Recognition of bovine cystatin-15 by a nanobody

The site on bovine probable cystatin-15 poses a problem of mixed chemistry. A helix and a neighbouring strand expose methionine and phenylalanine, while aspartates and glutamates lie close by. A binder must cover the nonpolar surface without stranding those charges away from water. Every structure here is computed, and every outcome is inferred from such models rather than measured.

Target sequence: MFWKLPLLLGLLALGPHVCSWMFEDIGKTGQEFSMCVEFAIHHFNEHQPDENAYKLLWVRRSQHKKFSLTYLMDLHLGRTICKKHDEDIDNCPLQEGPEGKKVNCTFIVDSRPLYTKFTLLNSTCQQI

Starting nanobody: EVQLVESGGGLVQAGGSLRLSCVASGIITDYSLLAWYRQPPGNERDWVATILGKSTLYADSVKGRFTVSRDNAKNTLYLQMNSLEPEDTATYYCWDYFRKIWGQGTLVTVSS

Predicted starting complex, target first:
């Protein structure tokens, strides 16, 4: 009984490497998407070796997986002069000069708001 | 060792407002993933609102009436509740996702 398979068809169950037809473009300002962006940036800052915090400069791409609360985002991040545990990183100035590193990251985040649960499914970053 | 302590609950008439506070004994930052839940009498605990950085999410039943906010300098999470209805009667709890801790709860009673 395929109507009992919330994953729907085998192609829809493929992981983060599935082709782009599984994702559709969304607005950059949706509340669920914005929370997932904040979660992904937090995860990036916690797990990268640089003690300086990176902040969002702009959203390059925003998508969601069809029939789910799974979001794909391409983010342009910039190194700030603040440390990763400082308050109000969004208002922190960017680092100037050669140490002003920039990165492009693709994140895939699964959102379960009813359980206050967010999972980073995939993370790929490239310094530019 | 971090504790969360809710306050601001009480008896209020329908259509009224209350502001709940949740004070943490530890540091709250823009990176804290914080939420409000509520447990109506005789029912399961339901999600109300979540805040992370500048982003907020709300349950459909409270959208437009409730506002979650944070004051990092005071290590305090707030829930502003407006246009209260009898269905909002519950014990309200704050939740810190990363620390996995609950507060003790504060009772809100909305009378008709």
């Amino acid at each position: 009984m395929f109507w009992k398979l919330p994953l729907l068809l085998g192609l829809l169950a493929l992981g983060p490497h599935v082709c782009s037809w599984m994702f559709e473009d969304i607005g950059k300002t949706g509340q669920e998407f914005s929370m997932c962006v904040e979660f992904a940036i937090h995860h990036f800052n916690e797990h990268q070796p640089d003690e300086n915090a990176y902040k969002l400069l702009w959203v390059r791409r925003s998508q969601h997986k069809k029939f789910s609360l799974t979001y794909l985002m391409d983010l342009h991040l910039g190194r700030t002069i603040c440390k990763k545990h400082d308050e109000d990183i969004d208002n922190c100035p960017l680092q100037e000069g050669p140490e002003g590193k920039k990165v492009n990251c693709t994140f895939i985040v699964d959102s379960r708001p009813l359980y206050t649960k967010f999972t980073l499914l995939n993370s790929t970053c490239q310094q530019i | 060792e971090v504790q969360l302590v809710e306050s601001g609950g009480g008896l209020v008439q329908a259509g009224g407002s209350l502001r709940l506070s949740c004070v943490a004994s530890g540091i709250i930052t823009d990176y804290s993933l914080l939420a409000w839940y509520r447990q109506p009498p005789g029912n399961e605990r339901d999600w109300v609102a979540t805040i992370l950085g500048k982003s907020t999410l709300y349950a459909d039943s409270v959208k437009g009436r409730f506002t979650v906010s944070r004051d990092n300098a005071k290590n305090t999470l707030y829930l502003q509740m407006n246009s209260l209805e009898p269905e909002d009667t519950a014990t309200y709890y704050c939740w810190d996702y990363f620390r996995k801790i609950w507060g003790q709860g504060t009772l809100v009673t909305v009378s008709s």

Numbering runs sequentially along each chain, without an antibody scheme. In the starting design, CDR2 lies along the target helix, and framework residues Y37 and W47 meet the target's P113 to T116 stretch. CDR1 and CDR3 touch both helix and strand. Each variant is made from the best design so far, called the current lead.

The first variant combines T50F, G53L and Y97F, and its predicted affinity falls far below that of the starting design. In the current lead, T50 rests against target M35, G53 grazes target E38, and Y97 lies over target T116 and K117. The variant has no reliable pose. Added bulk in CDR2 may crowd the helix, but that cannot be separated from the lost hydroxyl at position 97.

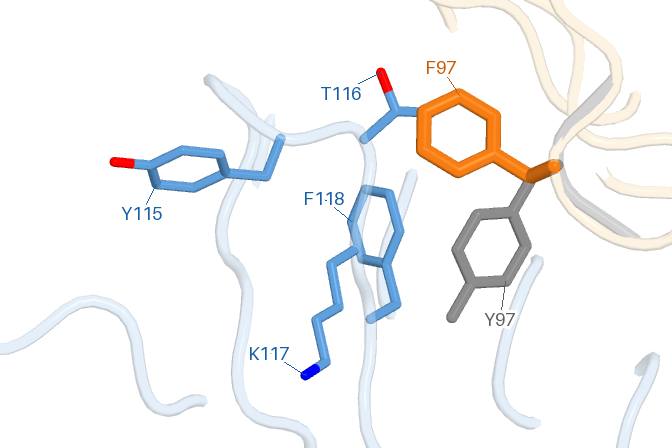
Y97F is overlaid on the earlier pose near target T116 and K117, with the old side chain gray, the new one orange and target residues blue. Only one of the repeated predictions is pictured each time, with dashes for its possible hydrogen bonds; the text goes by what most predictions agree on, which may be fewer bonds.

For L33V, L52W and L57V, the computed change in binding is a large decrease. Binder L33 normally meets target F118, L52 covers target M35, E38 and F39, and L57 sits among target Q31, E32, M35 and P113. Shortening two leucines and enlarging the third plausibly spoils the fit, although the new contacts cannot be assigned.

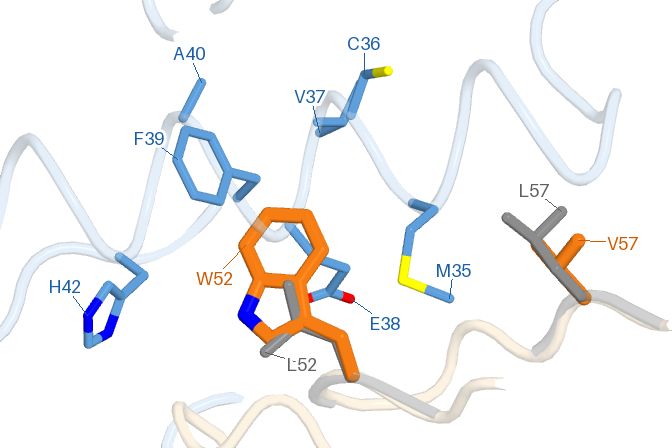
L52W and L57V are overlaid on the earlier pose, with target M35, E38 and F39.

Judged against the current lead, L33T alone confers greatly diminished binding in the model. Threonine is shorter and more polar than this CDR1 leucine, and no dependable arrangement emerges. The likely cost is the hydrocarbon contact with the ring of target F118.

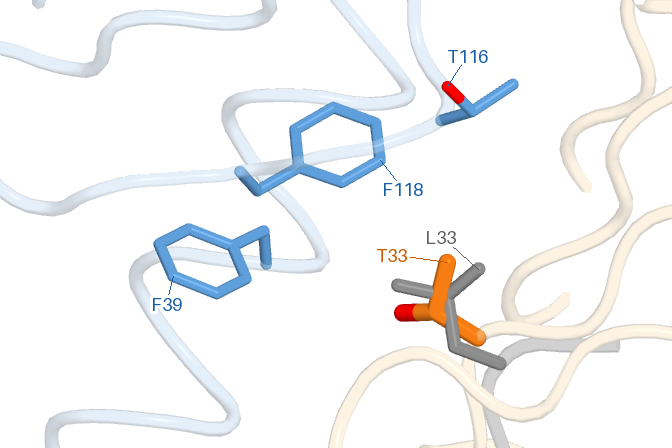
L33T is shown with target F39, T116 and F118.

Predicted affinity also declines steeply with L33S, whose placement is uncertain. Serine offers target F118 even less carbon than threonine does. Together, these single edits suggest that position 33 needs nonpolar reach, which a small hydroxyl side chain cannot supply.

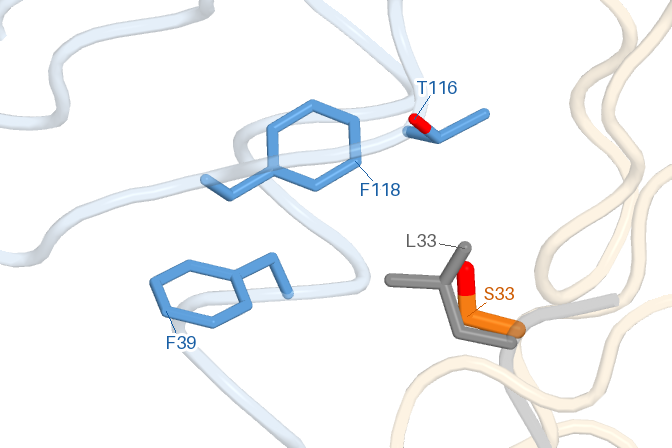
L33S is shown with target F39, T116 and F118.

With Y31W, L57N and Y97L, modelled binding decreases sharply. In CDR1, Y31 leans on target H42 and hydrogen-bonds to target N45, and tryptophan lacks its hydroxyl. Asparagine brings an amide to the position beside target M35 and P113, while leucine removes the ring over target T116 and K117. No pose is secure, and any of the edits could be responsible.

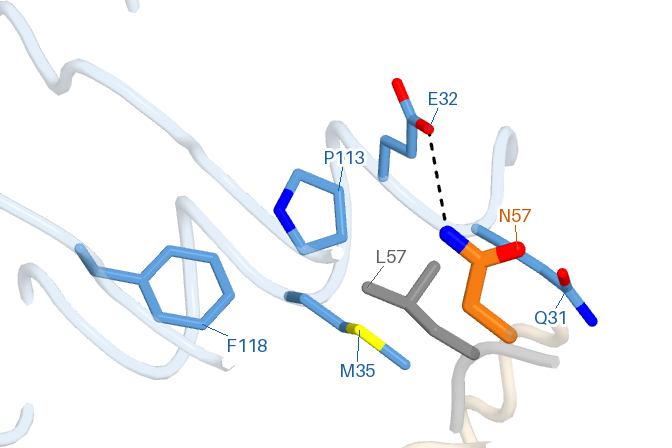
L57N is shown with target Q31, E32, M35 and P113.

Relative to the current lead, I51A, S55Q and W95V are expected to confer much weaker binding. Binder I51 only brushes target M35, but S55 hydrogen-bonds to the backbone of target S34 and M35, and W95 in CDR3 presses on target T116. Glutamine may be too long for so close an approach, and valine too small to replace an indole, though the model settles on no clear complex.

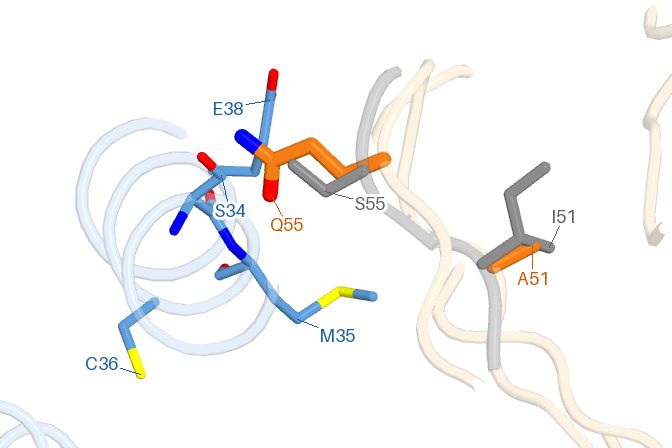
S55Q and I51A are overlaid on the earlier pose, with target S34, M35 and E38.

The combination S55N, W95Q and Y97W brings a large decline in predicted affinity. It enlarges the serine beside the target helix and replaces both CDR3 rings that rest on target T116, one with a polar amide and one with a wider ring. Either region could be disturbed, and without a trustworthy pose the cause stays open.

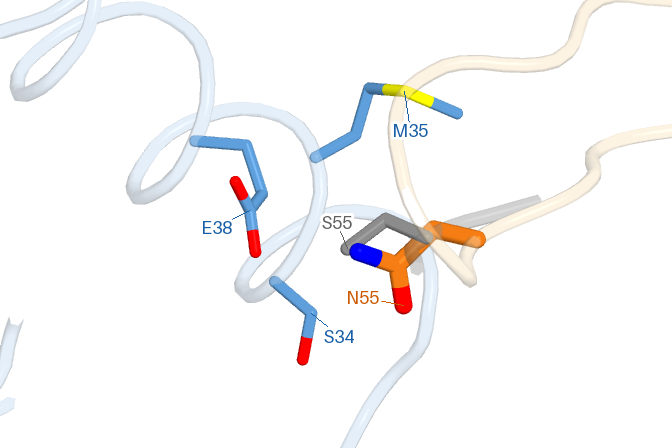
S55N is shown with target S34, M35 and E38.

For G53I, S55F and L57F, the computed change is a severe decrease in binding. All three add bulk to CDR2 where it follows the helix around target M35, and the variant cannot be placed with confidence. Extra hydrophobic surface probably helps little where there is no room for it, and losing glycine may also strain the turn.

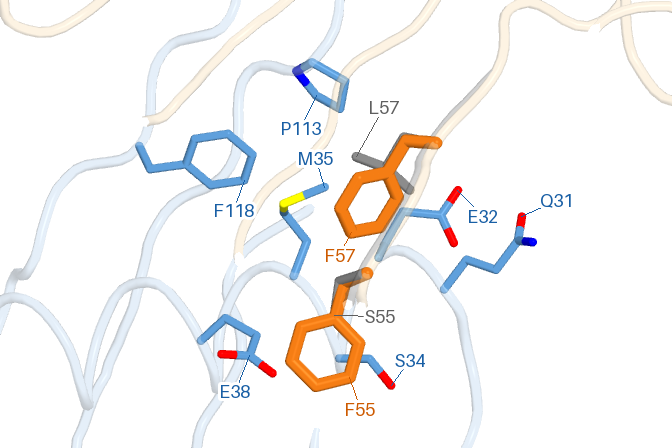
L57F and S55F are overlaid on the earlier pose, with target S34, M35 and P113.

Set against the current lead, I28L, T29W and S55W confer far poorer predicted binding. In CDR1, I28 scarcely reaches target E87 and T29 has no steady partner, whereas S55 sits against the target backbone. Suspicion therefore falls on the tryptophan at position 55, but the edit is not isolated and the new geometry is unresolved.

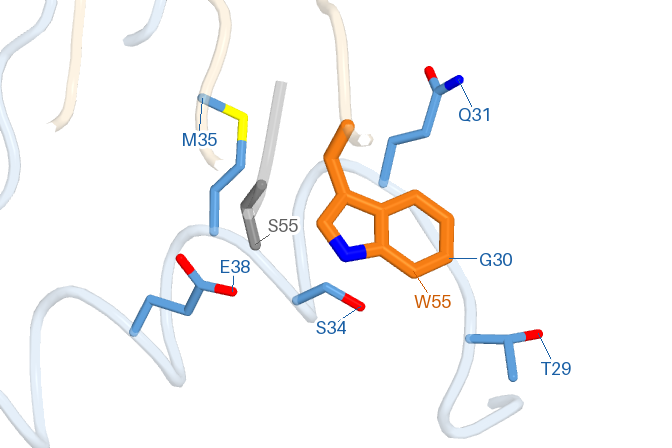
S55W is shown with target Q31, S34, M35 and E38.

Modelled affinity drops a long way with I51Y, and no reliable pose remains. The isoleucine makes only glancing contact with target M35, so the contacts do not explain the loss. It may instead support the shape of CDR2 from within the nanobody.

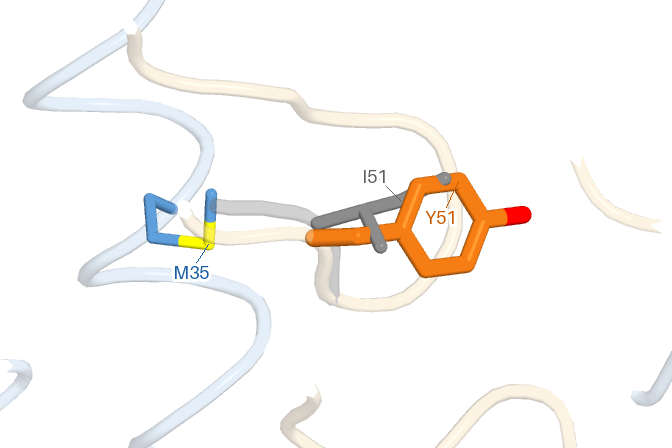
I51Y is shown with target M35.

L57S produces a large decrease in computed binding. The leucine spans target Q31, E32 and M35 on the helix and P113 in a loop, while the serine variant finds no definite placement. This single edit suggests that a side chain filling the space between those elements is important to the interface.

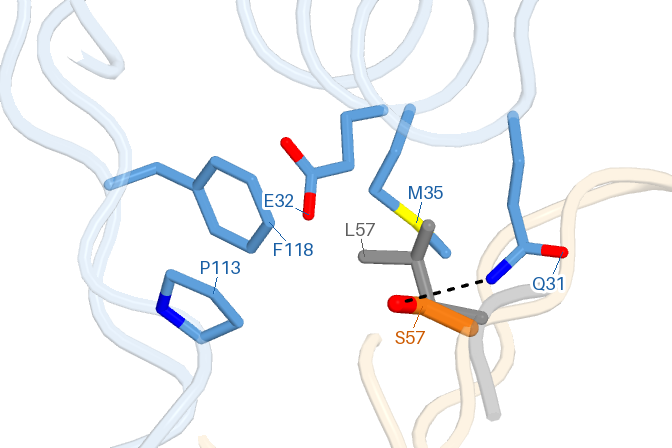
L57S is shown with target Q31, E32, M35 and P113.

Judged against the current lead, F98Y confers improved binding in the model. The CDR3 phenylalanine lies against target F39 and H42, whereas the tyrosine only skims F39. Elsewhere, binder L33 gains contact with target T116, and S55 gives up its packing against target S34 and its hydrogen bond to the backbone of target M35. A small resettling of the interface may be responsible, but the contacts offer no clear explanation. F98Y is carried forward into the current lead.

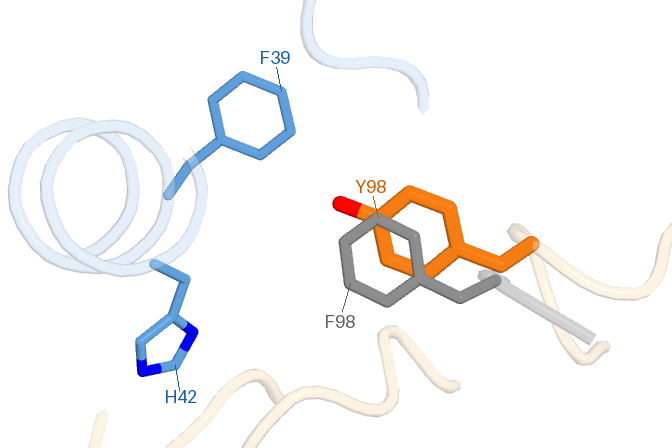
F98Y is shown with target F39 and H42.

With T56Y, predicted affinity shows no real departure from the current lead. The CDR2 threonine hardly meets target Q31 and M35, while the tyrosine settles against Q31 and forms a backbone hydrogen bond with it. Binder S55 recovers the contacts it had lost, but L33 loses target T116. These gains and losses appear to cancel, and the edit is not kept.

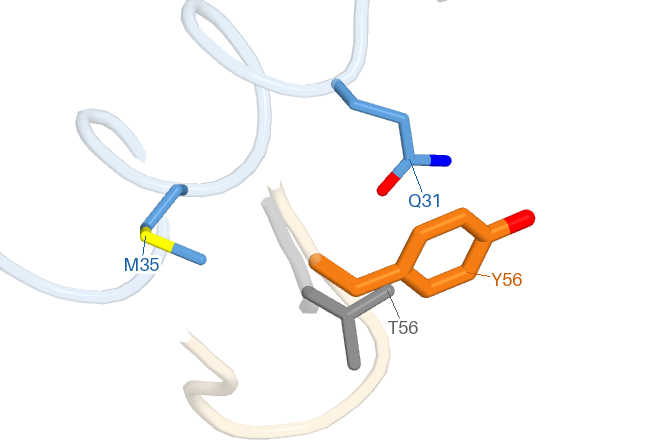
T56Y is shown with target Q31 and M35.

For Y31T, L52E and S55T, the expected change is a steep decrease in binding. The edits remove the ring beside target H42, add a branch next to target M35, and put a carboxylate where leucine covers target M35, E38 and F39. Burying that charge near another glutamate is a plausible penalty, though it is not tested alone and the pose is uncertain.

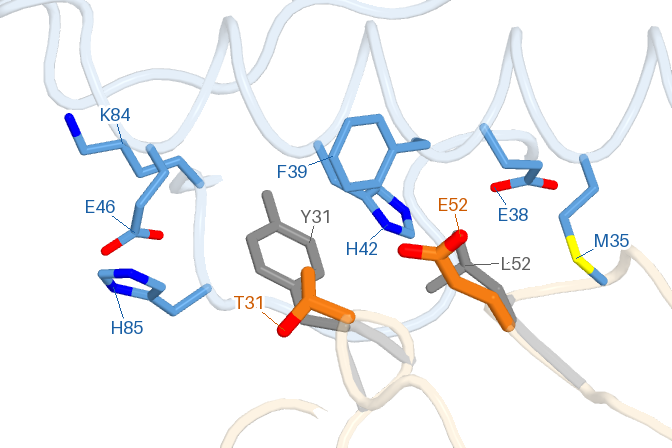
L52E and Y31T are overlaid on the earlier pose, with target M35, E38, F39 and H42.

Compared with the current lead, D30R, T56V and Y97K confer improved predicted binding. In CDR1, D30 hydrogen-bonds to the backbone of target D88, placing a negative charge in an acidic region. Arginine instead forms salt bridges with target E38 and D90, lies along target E87, and shares backbone hydrogen bonds with it. Binder V56, like the threonine before it, remains at the margin of target Q31 and M35. Binder K97 preserves the packing against target T116 and K117 and adds a hydrogen bond to the backbone of target Y115.

Binder T50 also gains a hydrogen bond to target T116, while K54 loses a backbone hydrogen bond to target E38. The charge reversal at position 30 is the most evident chemical explanation, but no variant separates its contribution. All three edits join F98Y in the current lead.

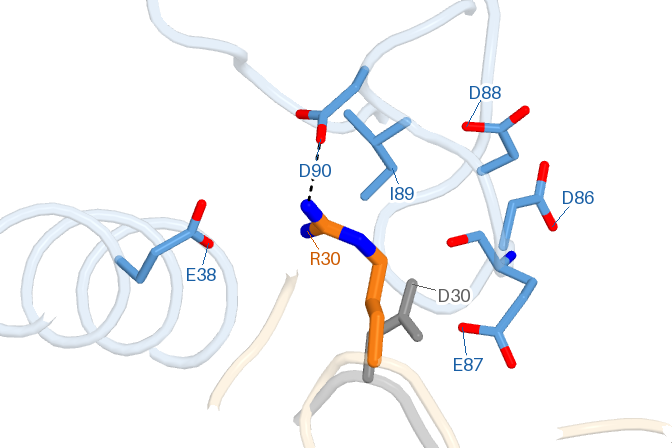
D30R is shown with target E38, E87, D88 and D90.

Computed affinity declines with L33I, K54Y and W95F, although the complex remains defined. Binder I33 keeps target F118 but no longer reaches T116, and F95 still meets target T116 as the tryptophan did. Tyrosine at position 54 forfeits the lysine's salt bridge to target D90 and merely brushes D90 and Q31. Binder V56 gains a backbone hydrogen bond to target Q31, and R30 loses one to target E87. The missing ion pair and reduced packing are reasonable causes, in unknown proportion.

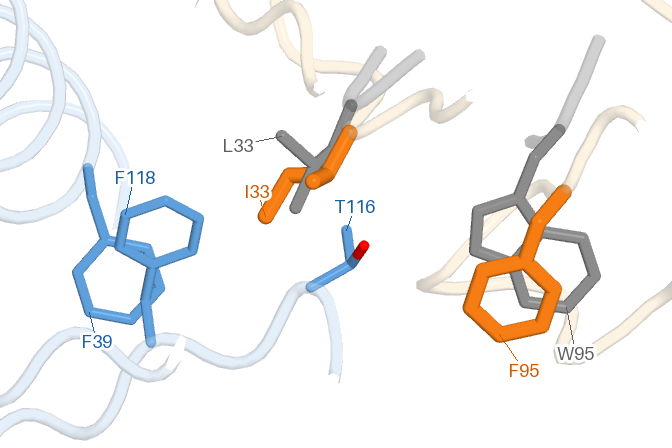
L33I and W95F are shown with target F39, T116 and F118.

With I51D, K54V and S55T, modelled binding decreases greatly. Valine cannot pair with target D90 as lysine does, aspartate charges a position that may support CDR2, and threonine adds a methyl group where serine bonds to the backbone of target S34. No firm pose is available to distinguish these possibilities.

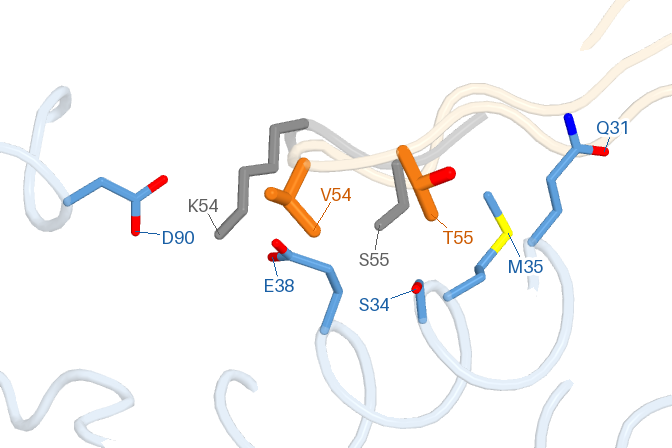
K54V and S55T are overlaid on the earlier pose, with target S34, M35 and D90.

Judged against the current lead, Y31D, T50W and L57H are predicted to confer far weaker binding. Aspartate replaces the ring against target H42, and histidine makes the position beside target M35 and P113 more polar. Tryptophan probably overfills the space between target M35 and T116, where T50 packs and hydrogen-bonds to T116. The variant's own contacts are unresolved, so no single edit can be blamed.

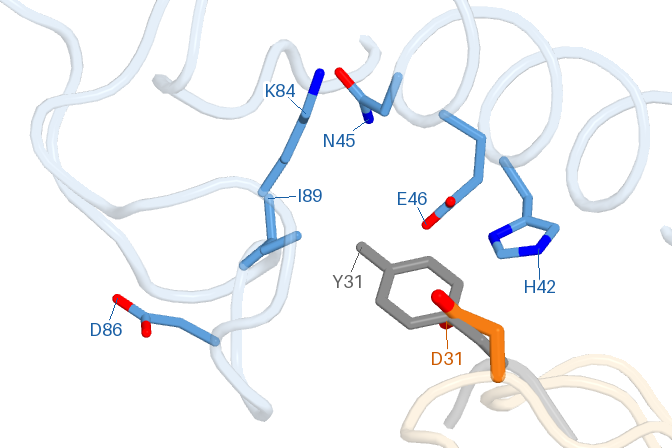
Y31D is shown with target H42, N45, E46 and D86.

L57Y gives a large decline in predicted affinity. The tyrosine still rests on target M35 and P113 but loses the leucine's contacts with target Q31 and E32. Since serine also fares badly here, the position seems to depend on the particular size and shape of leucine.

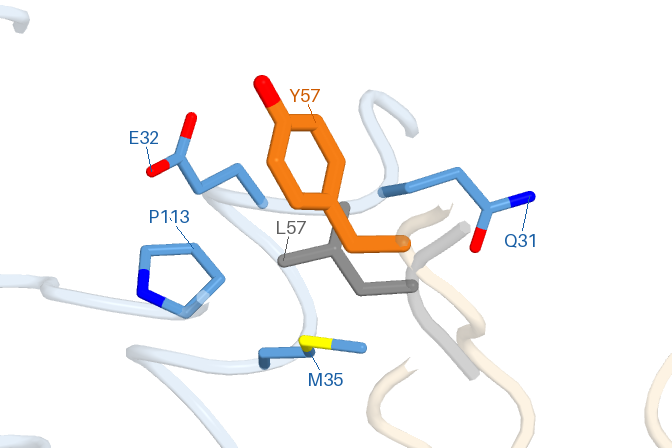
L57Y is shown with target Q31, E32, M35 and P113.

The best design overall carries D30R, T56V, Y97K and F98Y. It is predicted to bind far better than the starting nanobody, and its interface is modelled with confidence.

Final nanobody: EVQLVESGGGLVQAGGSLRLSCVASGIITRYSLLAWYRQPPGNERDWVATILGKSVLYADSVKGRFTVSRDNAKNTLYLQMNSLEPEDTATYYCWDKYRKIWGQGTLVTVSS

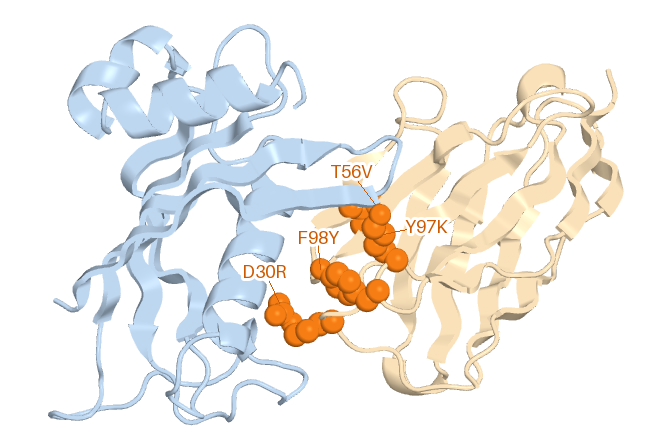
The whole final complex is shown with the target pale blue, the binder pale orange and the side chains that differ from the start as orange spheres.

The predictions favor a binder with a closely fitted nonpolar centre: leucine at position 33 against target T116 and F118, at 52 over target M35 and F39, and at 57 between the target helix and P113. Single edits support positions 33 and 57, while the case for 52 rests on combinations. The favored design also retains small hydroxyl residues at 50 and 55, and aromatic rings at 31 and 95 against target H42 and T116. Framework Y37 and W47 hydrogen-bond to the target backbone, though neither is tested by an edit.

At the acidic rim, the predictions favor positive charge, with binder R30 and K54 pairing with target D90 and R30 also reaching target E38. Position 56 tolerates varied side chains, lysine is accommodated at 97, and tyrosine is preferred to phenylalanine at 98. The changes to avoid, on this computed evidence, are small polar replacements for the central leucines, tyrosine at 51 or 57, and combinations that enlarge positions 50 and 55 or remove the charge facing target D90.